# Minibinder replacements against a CesT family chaperone

The target is a CesT family type III secretion system chaperone from Pseudomonadota, or possibly one domain of it.

Target sequence: MTHPYQNLLTDLAQHIGVDPPSLLAEQELRIDALSIFVQQSGEEEAPDVLLCTVLGELPQPRFAQVARTLLQANHLWVGTGGGTLGLSPEGDTVTWCLRLPLQKLDAQMLAVLLADFAKLGLAWREYLEADEGAAPEAPMQMPSMMFAMRV

Starting 65-residue minibinder: MSDELYVASGKDDIPSSREFKELFIRQYGLQYDVDLDKLSAEELHELYMKVYAEYREMQQEGLIQ

The site spans target strands bearing charged Glu28 and Arg30 and nonpolar Phe37, Cys52 and Val54, along with neighboring helices and loops. The binder meets it with an N-terminal loop and two helices. All structures and binding effects described here, however plausible, are computed and not measured.

## S17K

For binding to the target, S17K is predicted to be very harmful. Binder Ser17, in helix 1, hydrogen-bonds to target Glu28 and Ser35, whereas the mutant cannot be placed reliably. Lysine could complement the glutamate's charge, but probably needs more room than this spot offers.

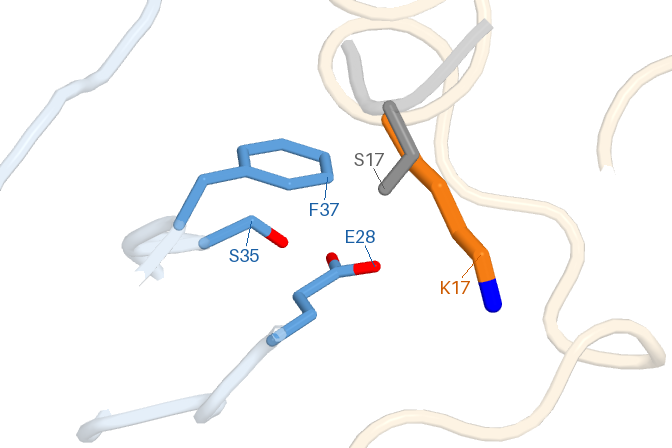
S17K near target Glu28, Ser35 and Phe37, with the old side chain gray, the new one orange and target residues blue. Only one of the repeated predictions is pictured each time, with dashes for its possible hydrogen bonds; the discussion ignores those that don't recur across predictions.

## E4L+V7L

Judged against the running best, still the starting design, the E4L+V7L mutant's predicted hold is neither firmer nor looser. In the binder's loop, position 4 trades backbone hydrogen bonding with target Asp32 for packing against Ile31. Binder Leu7 keeps valine's contacts with target Val18, Ser22 and Leu23 but loses Glu26. Gains and losses may cancel, and neither replacement is kept.

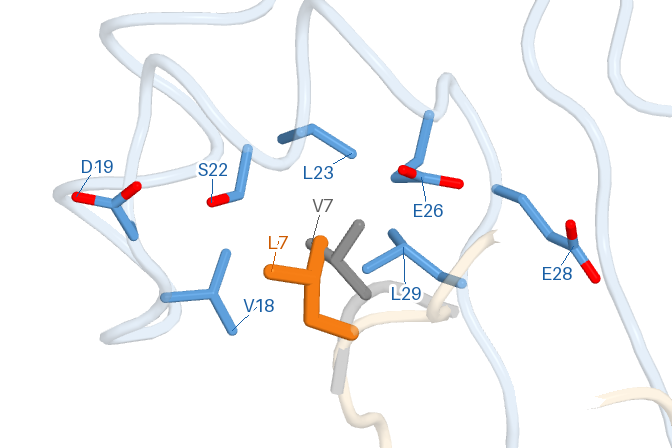
V7L beside target Val18, Ser22, Leu23 and Glu26.

## A8L

The predicted effect of A8L on binding is a reduction. Binder Ala8 pairs its backbone with target Glu28. Leucine turns instead to target Val18, Ser22 and Leu23, the patch used by binder Val7, and binder Tyr6 loses its backbone pairing with target Arg30. The larger side chain seems to pull the loop off the target strand.

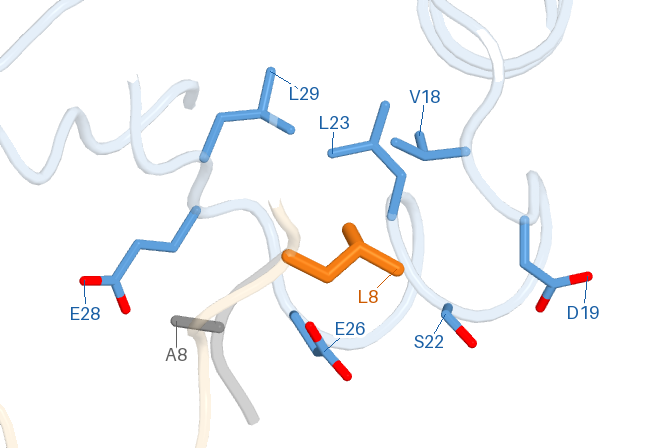
A8L with target Val18, Ser22, Leu23 and Glu28.

## H45N

H45N vs. the running best: weaker predicted binding. Binder His45, in helix 2, hydrogen-bonds to target Glu26, and no dependable arrangement emerges with asparagine. Asparagine can also donate hydrogen bonds, but may be too short to reach.

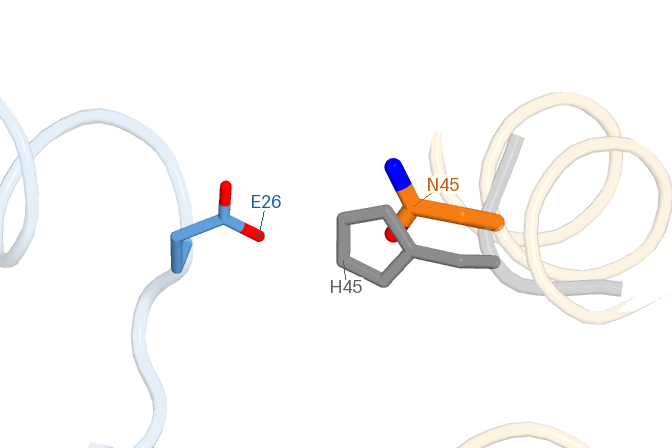
H45N laid onto the earlier design's pose, near target Glu26.

## V7F

For binding to the target, V7F is modelled as harmful. Binder Val7 rests against target Val18, Ser22, Leu23 and Glu26; phenylalanine moves to Leu29, Ile31, Leu114, Ala115 and Ala118. The pose shifts, and binder Ala8 leaves target Glu28 to take over the backbone pairing with Arg30. The ring may be too bulky for a patch that accepts valine or leucine, forcing the loop out of register.

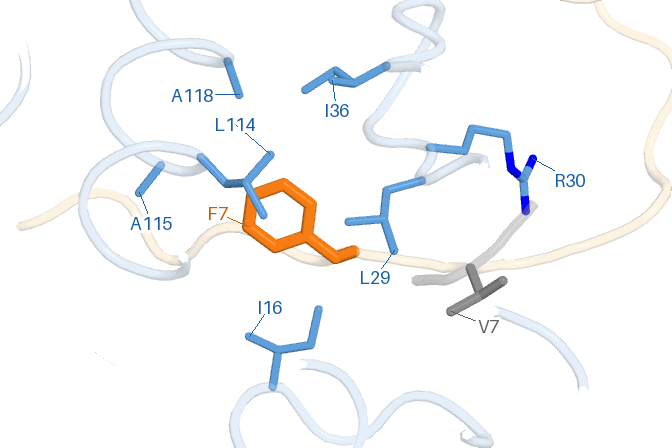
V7F near target Leu29, Leu114, Ala115 and Ala118, with the old binder laid onto the new pose.

## K21I

Judged against the running best, the K21I mutant's computed hold is far looser. Binder Lys21, in helix 1, forms a salt bridge with target Glu28 and lies against Phe37. The mutant has no well-defined bound position, perhaps because branched, uncharged isoleucine supplies neither lysine's reach nor its charge.

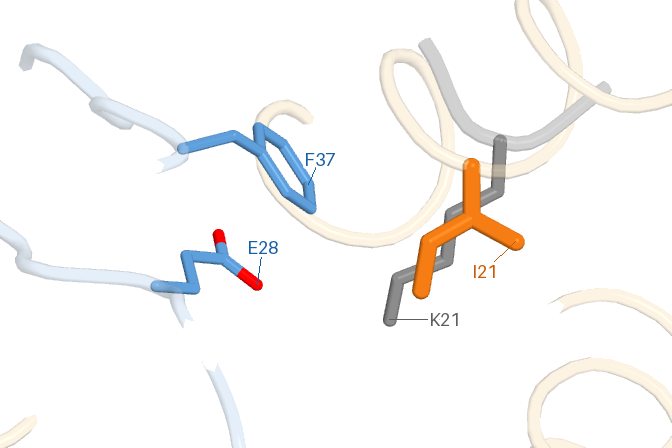
K21I laid onto the earlier design's pose, beside target Glu28 and Phe37.

## A8G+Q59E

The predicted effect of A8G+Q59E on binding is neutral. Binder Gly8 gives up alanine's packing but pairs its backbone with target Arg30 as well as Glu28. In helix 2, binder Glu59 retains glutamine's contacts with target Ser41 and Gly42 and adds a salt bridge to Arg99. Binder Asp3 also approaches target Asp32, a repulsion that may offset the gains. The pair is not carried forward.

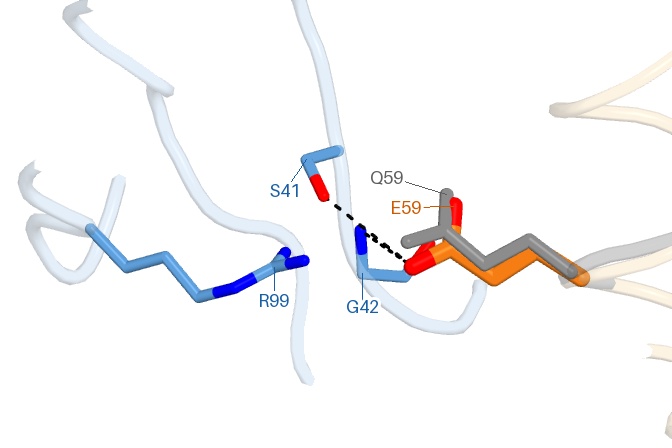
Q59E with target Ser41, Gly42 and Arg99.

## E19Y+L23K

E19Y+L23K vs. the running best: weaker modelled binding. Binder Glu19 hydrogen-bonds to target Thr93 but sits near like-charged Glu57; tyrosine removes that charge and packs against Val54, Ser88, Thr93 and Thr95. Binder Leu23 covers target Ser88 and Thr93, while lysine only grazes Pro89. Losing leucine's packing may outweigh any gain, though the two effects cannot be separated.

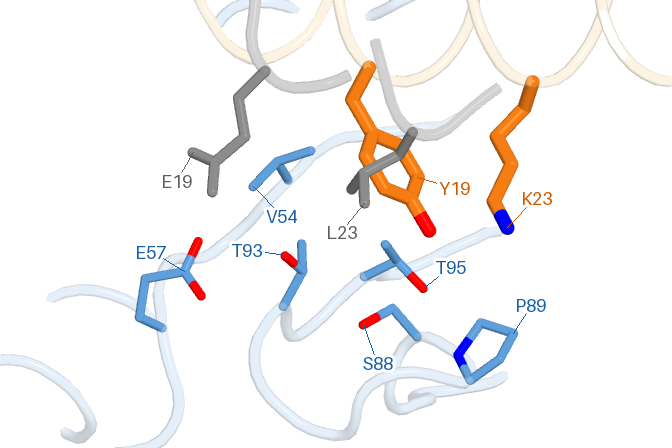
E19Y+L23K among target Val54, Glu57, Ser88, Pro89 and Thr93.

## F20Q

For binding to the target, F20Q is predicted to be severely harmful. Binder Phe20, in helix 1, sits on target Phe37, Cys52 and Val54, and with glutamine the complex cannot be modelled with confidence. A polar amide is probably a poor substitute for a ring on this hydrophobic surface.

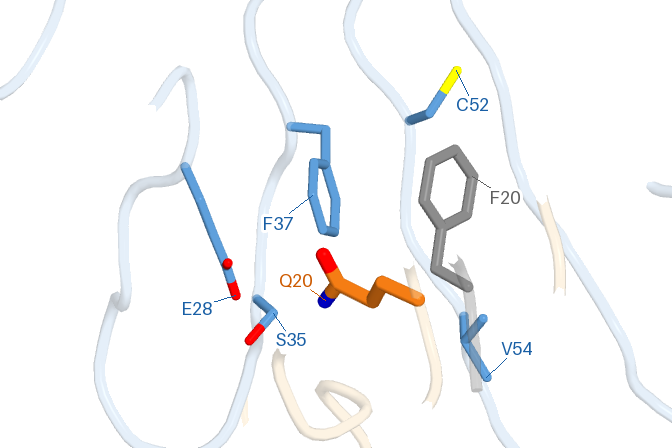
F20Q laid onto the earlier design's pose, with target Phe37, Cys52 and Val54.

## S2K+I14L

Against the running best, the S2K+I14L mutant's expected hold is about the same. Binder position 2 only brushes the target as either serine or lysine, and binder Leu14 leans on target Arg30 as isoleucine does. The interface changes little, and the starting design stays.

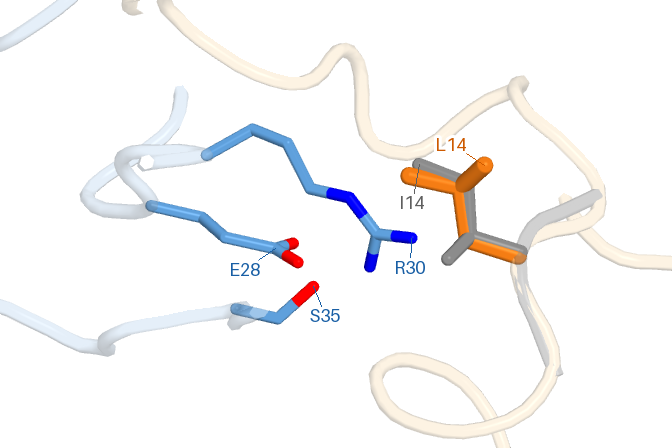
I14L near target Glu28, Arg30 and Ser35.

## L5M+Q59E

The predicted effect of L5M+Q59E on binding is an improvement. Binder Met5 touches target Ile16 and Ile31, as leucine does. Binder Glu59 keeps the hydrogen bonds to target Ser41 and Gly42 and adds packing against Ser41, this time without the Arg99 salt bridge. Elsewhere, binder Arg26 forms a salt bridge with target Glu90, and binder Tyr48 hydrogen-bonds to target Gln27.

Q59E's neutral showing alongside A8G hints that flexible methionine matters, but neither replacement is tested alone. Both enter the new running best.

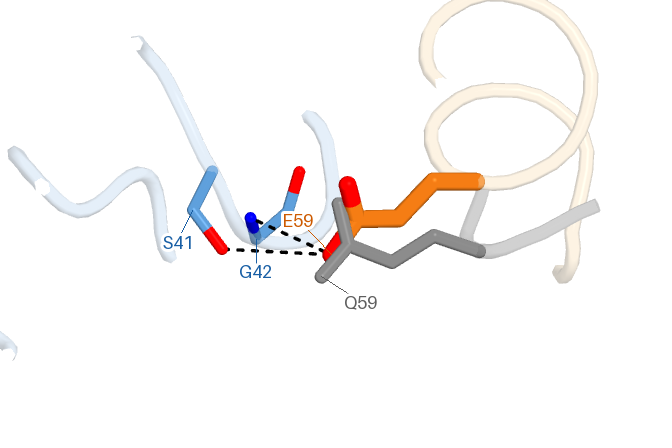
Q59E beside target Ser41 and Gly42.

## R56K

R56K vs. the running best: much weaker predicted binding. Binder Arg56, in helix 2, hydrogen-bonds to the backbone of target Gln40 and Gly42 and packs against Gln40 and Ser41. Lysine retains only the Gln40 packing. Since charge is conserved, the loss likely reflects arginine's broad guanidinium group, which can span backbone carbonyls.

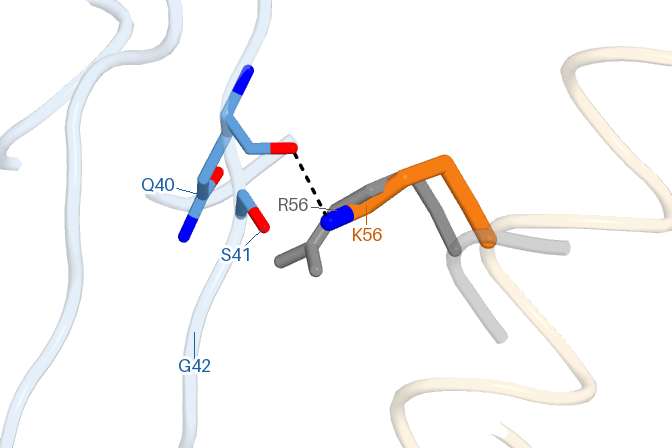
R56K with target Gln40, Ser41 and Gly42.

## Y6I

For binding to the target, Y6I is computed to be harmful. Binder Ile6 keeps tyrosine's backbone pairing and packing with target Arg30, so the local contacts do not explain the result. Nearby, binder Glu4 loses its backbone pairing with target Asp32 and binder Met5 leaves target Ile16, though these shifts need not be the cause.

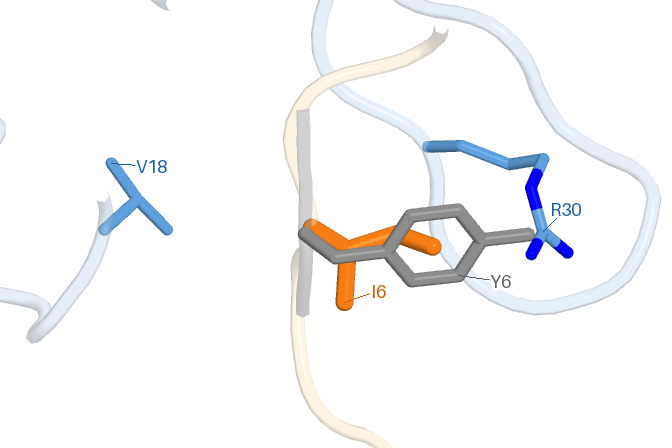
Y6I near target Val18 and Arg30.

## I14H

Judged against the running best, the I14H mutant's predicted hold is firmer. Binder His14 rests against target Arg30, as isoleucine does. Around it, binder Asp12 gains a salt bridge to that arginine and binder Ser16 a hydrogen bond to the backbone of target Ala33, although the losses noted for Y6I recur. The polar ring may settle the loop more favorably around the arginine. I14H is carried forward.

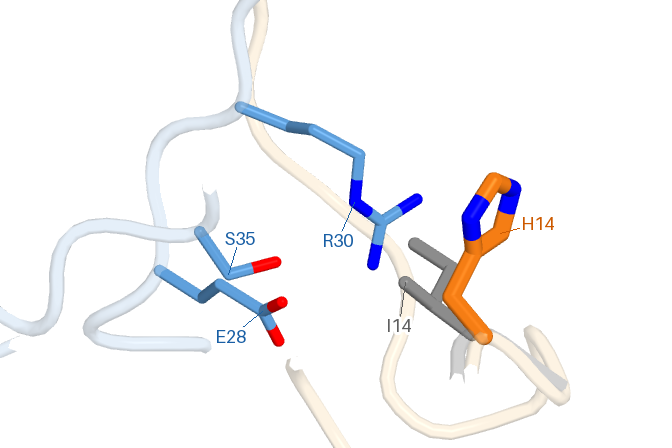
I14H beside target Glu28, Arg30 and Ser35.

## S2V+A8G+D12E

The modelled effect of S2V+A8G+D12E on binding is an improvement. Binder Ser2 has no lasting contact, whereas valine packs against target Ile16, Leu114 and Ala115. Binder Gly8 sheds alanine's packing but keeps the backbone pairing with target Glu28, and binder Glu12 preserves the salt bridge to target Arg30. The new hydrophobic contact is a plausible contributor, though no mutant isolates it. All three replacements join the running best.

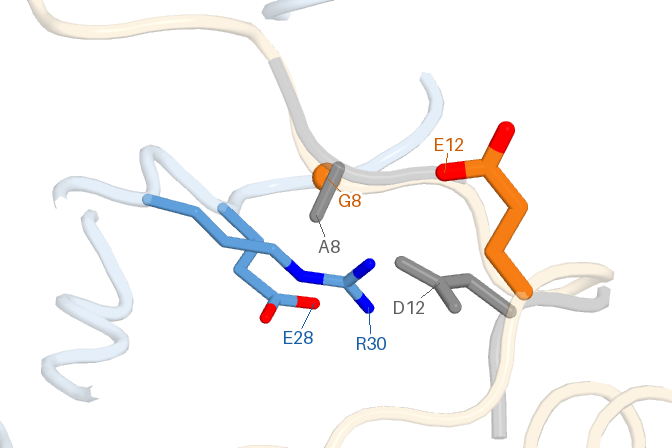
A8G+D12E with target Glu28 and Arg30.

## L23F+L63T

L23F+L63T vs. the running best: weaker computed binding. Binder Leu23 contacts target Ser88 and Thr93, but phenylalanine keeps only Ser88. Binder position 63 makes no persistent contact in either form. A poorly fitting ring is one explanation, although threonine could also unsettle helix 2.

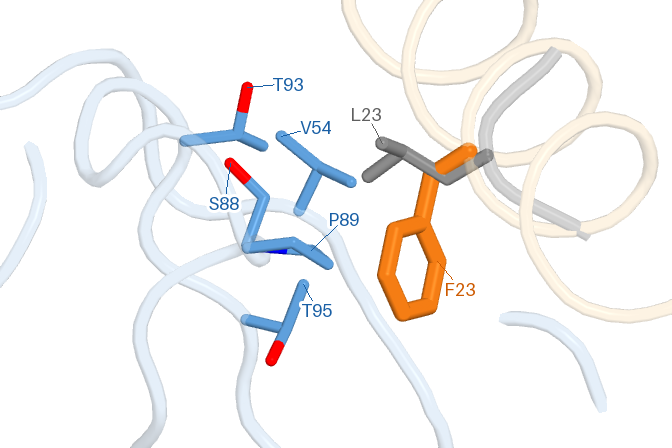
L23F near target Ser88, Pro89 and Thr93.

## M1F+G8L+E19K

For binding to the target, M1F+G8L+E19K is predicted to be harmful. Binder Phe1 adds target Leu122 to methionine's contacts with Ile31, Ala115, Ala118 and Lys119. Binder Leu8 keeps its backbone pairing and packs against target Glu28 and Arg30, while binder Lys19 removes the repulsion with target Glu57 and touches Thr93.

However, binder Val2, Met5 and Ser9 lose contacts with target Leu114, Leu29 and Arg30, respectively. The A8L result suggests that leucine may again disturb the loop, but the cause is not isolated.

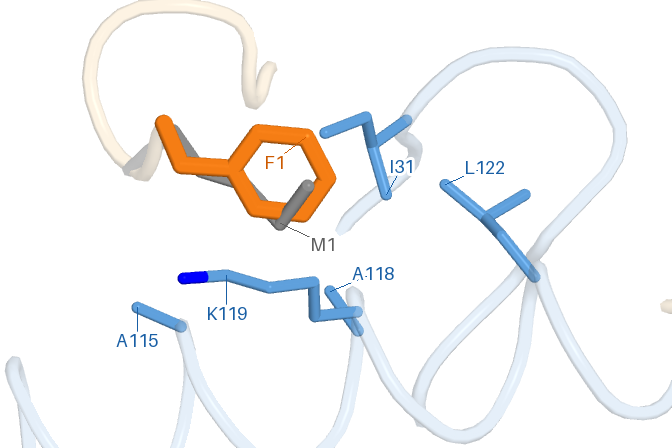
M1F among target Ile31, Ala115, Ala118, Lys119 and Leu122.

## Y6K

Judged against the running best, the Y6K mutant's predicted hold is neither firmer nor looser. Binder Lys6 keeps the backbone pairing with target Arg30 but loses tyrosine's packing against it. The ring thus seems dispensable, and isoleucine's penalty may come from its branching near the backbone. Y6K is not kept.

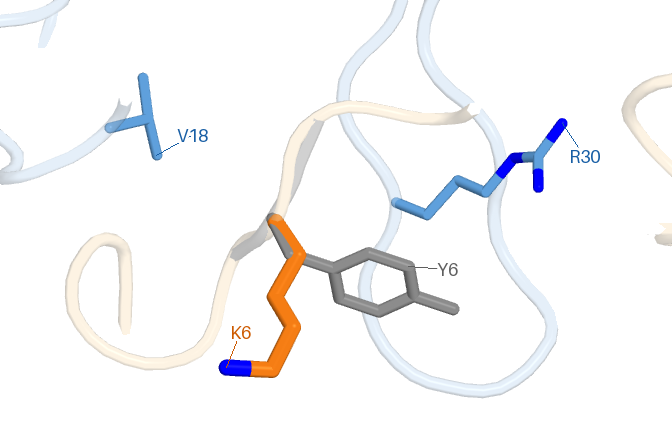
Y6K beside target Val18 and Arg30.

## The resulting design

The overall best is S2V+L5M+A8G+D12E+I14H+Q59E. It is predicted to bind far better than the starting design, with a confidently modelled interface.

Final sequence: MVDEMYVGSGKEDHPSSREFKELFIRQYGLQYDVDLDKLSAEELHELYMKVYAEYREMEQEGLIQ

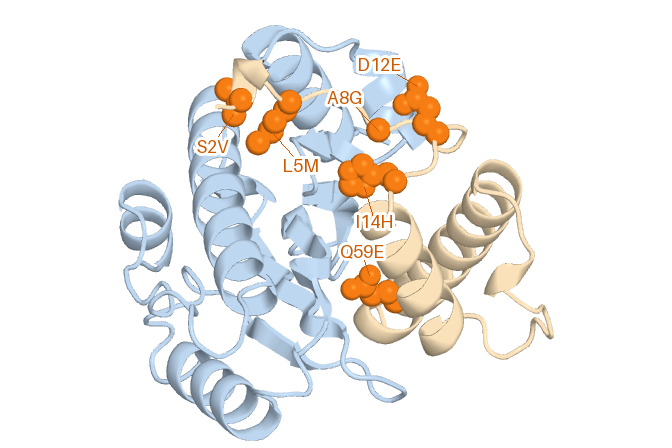
The whole final complex, with the target pale blue, the binder pale orange and side chains that differ from the start as orange spheres.

## What this target wants from a binder

In the binder's helices, the predictions favor small, polar Ser17 near target Glu28, aromatic Phe20 on the target's Phe37, Cys52 and Val54 patch, and Arg56 reaching the target backbone around Gly42. They also favor long, charged Lys21 against target Phe37, although its salt bridge is absent from the final model. The replacement tried at each of these positions carries a large predicted cost. Binder His45 is preferred to asparagine opposite target Glu26, and, on less direct evidence, binder Leu23 suits target Ser88 and Thr93.

In the binder's loop, the predictions favor a backbone paired with target Glu28 and Arg30, flanked by moderately sized hydrophobic side chains at binder positions 1, 2, 5 and 7. They prefer glycine or alanine at position 8 and histidine at 14, with an acidic residue at 12 facing target Arg30.

They argue against an aromatic ring at binder position 7, leucine at 8, isoleucine at 6, and lysine in place of arginine at 56. Extra side-chain packing does not appear to pay when it costs the loop its hydrogen bonds to target Glu28 or Arg30.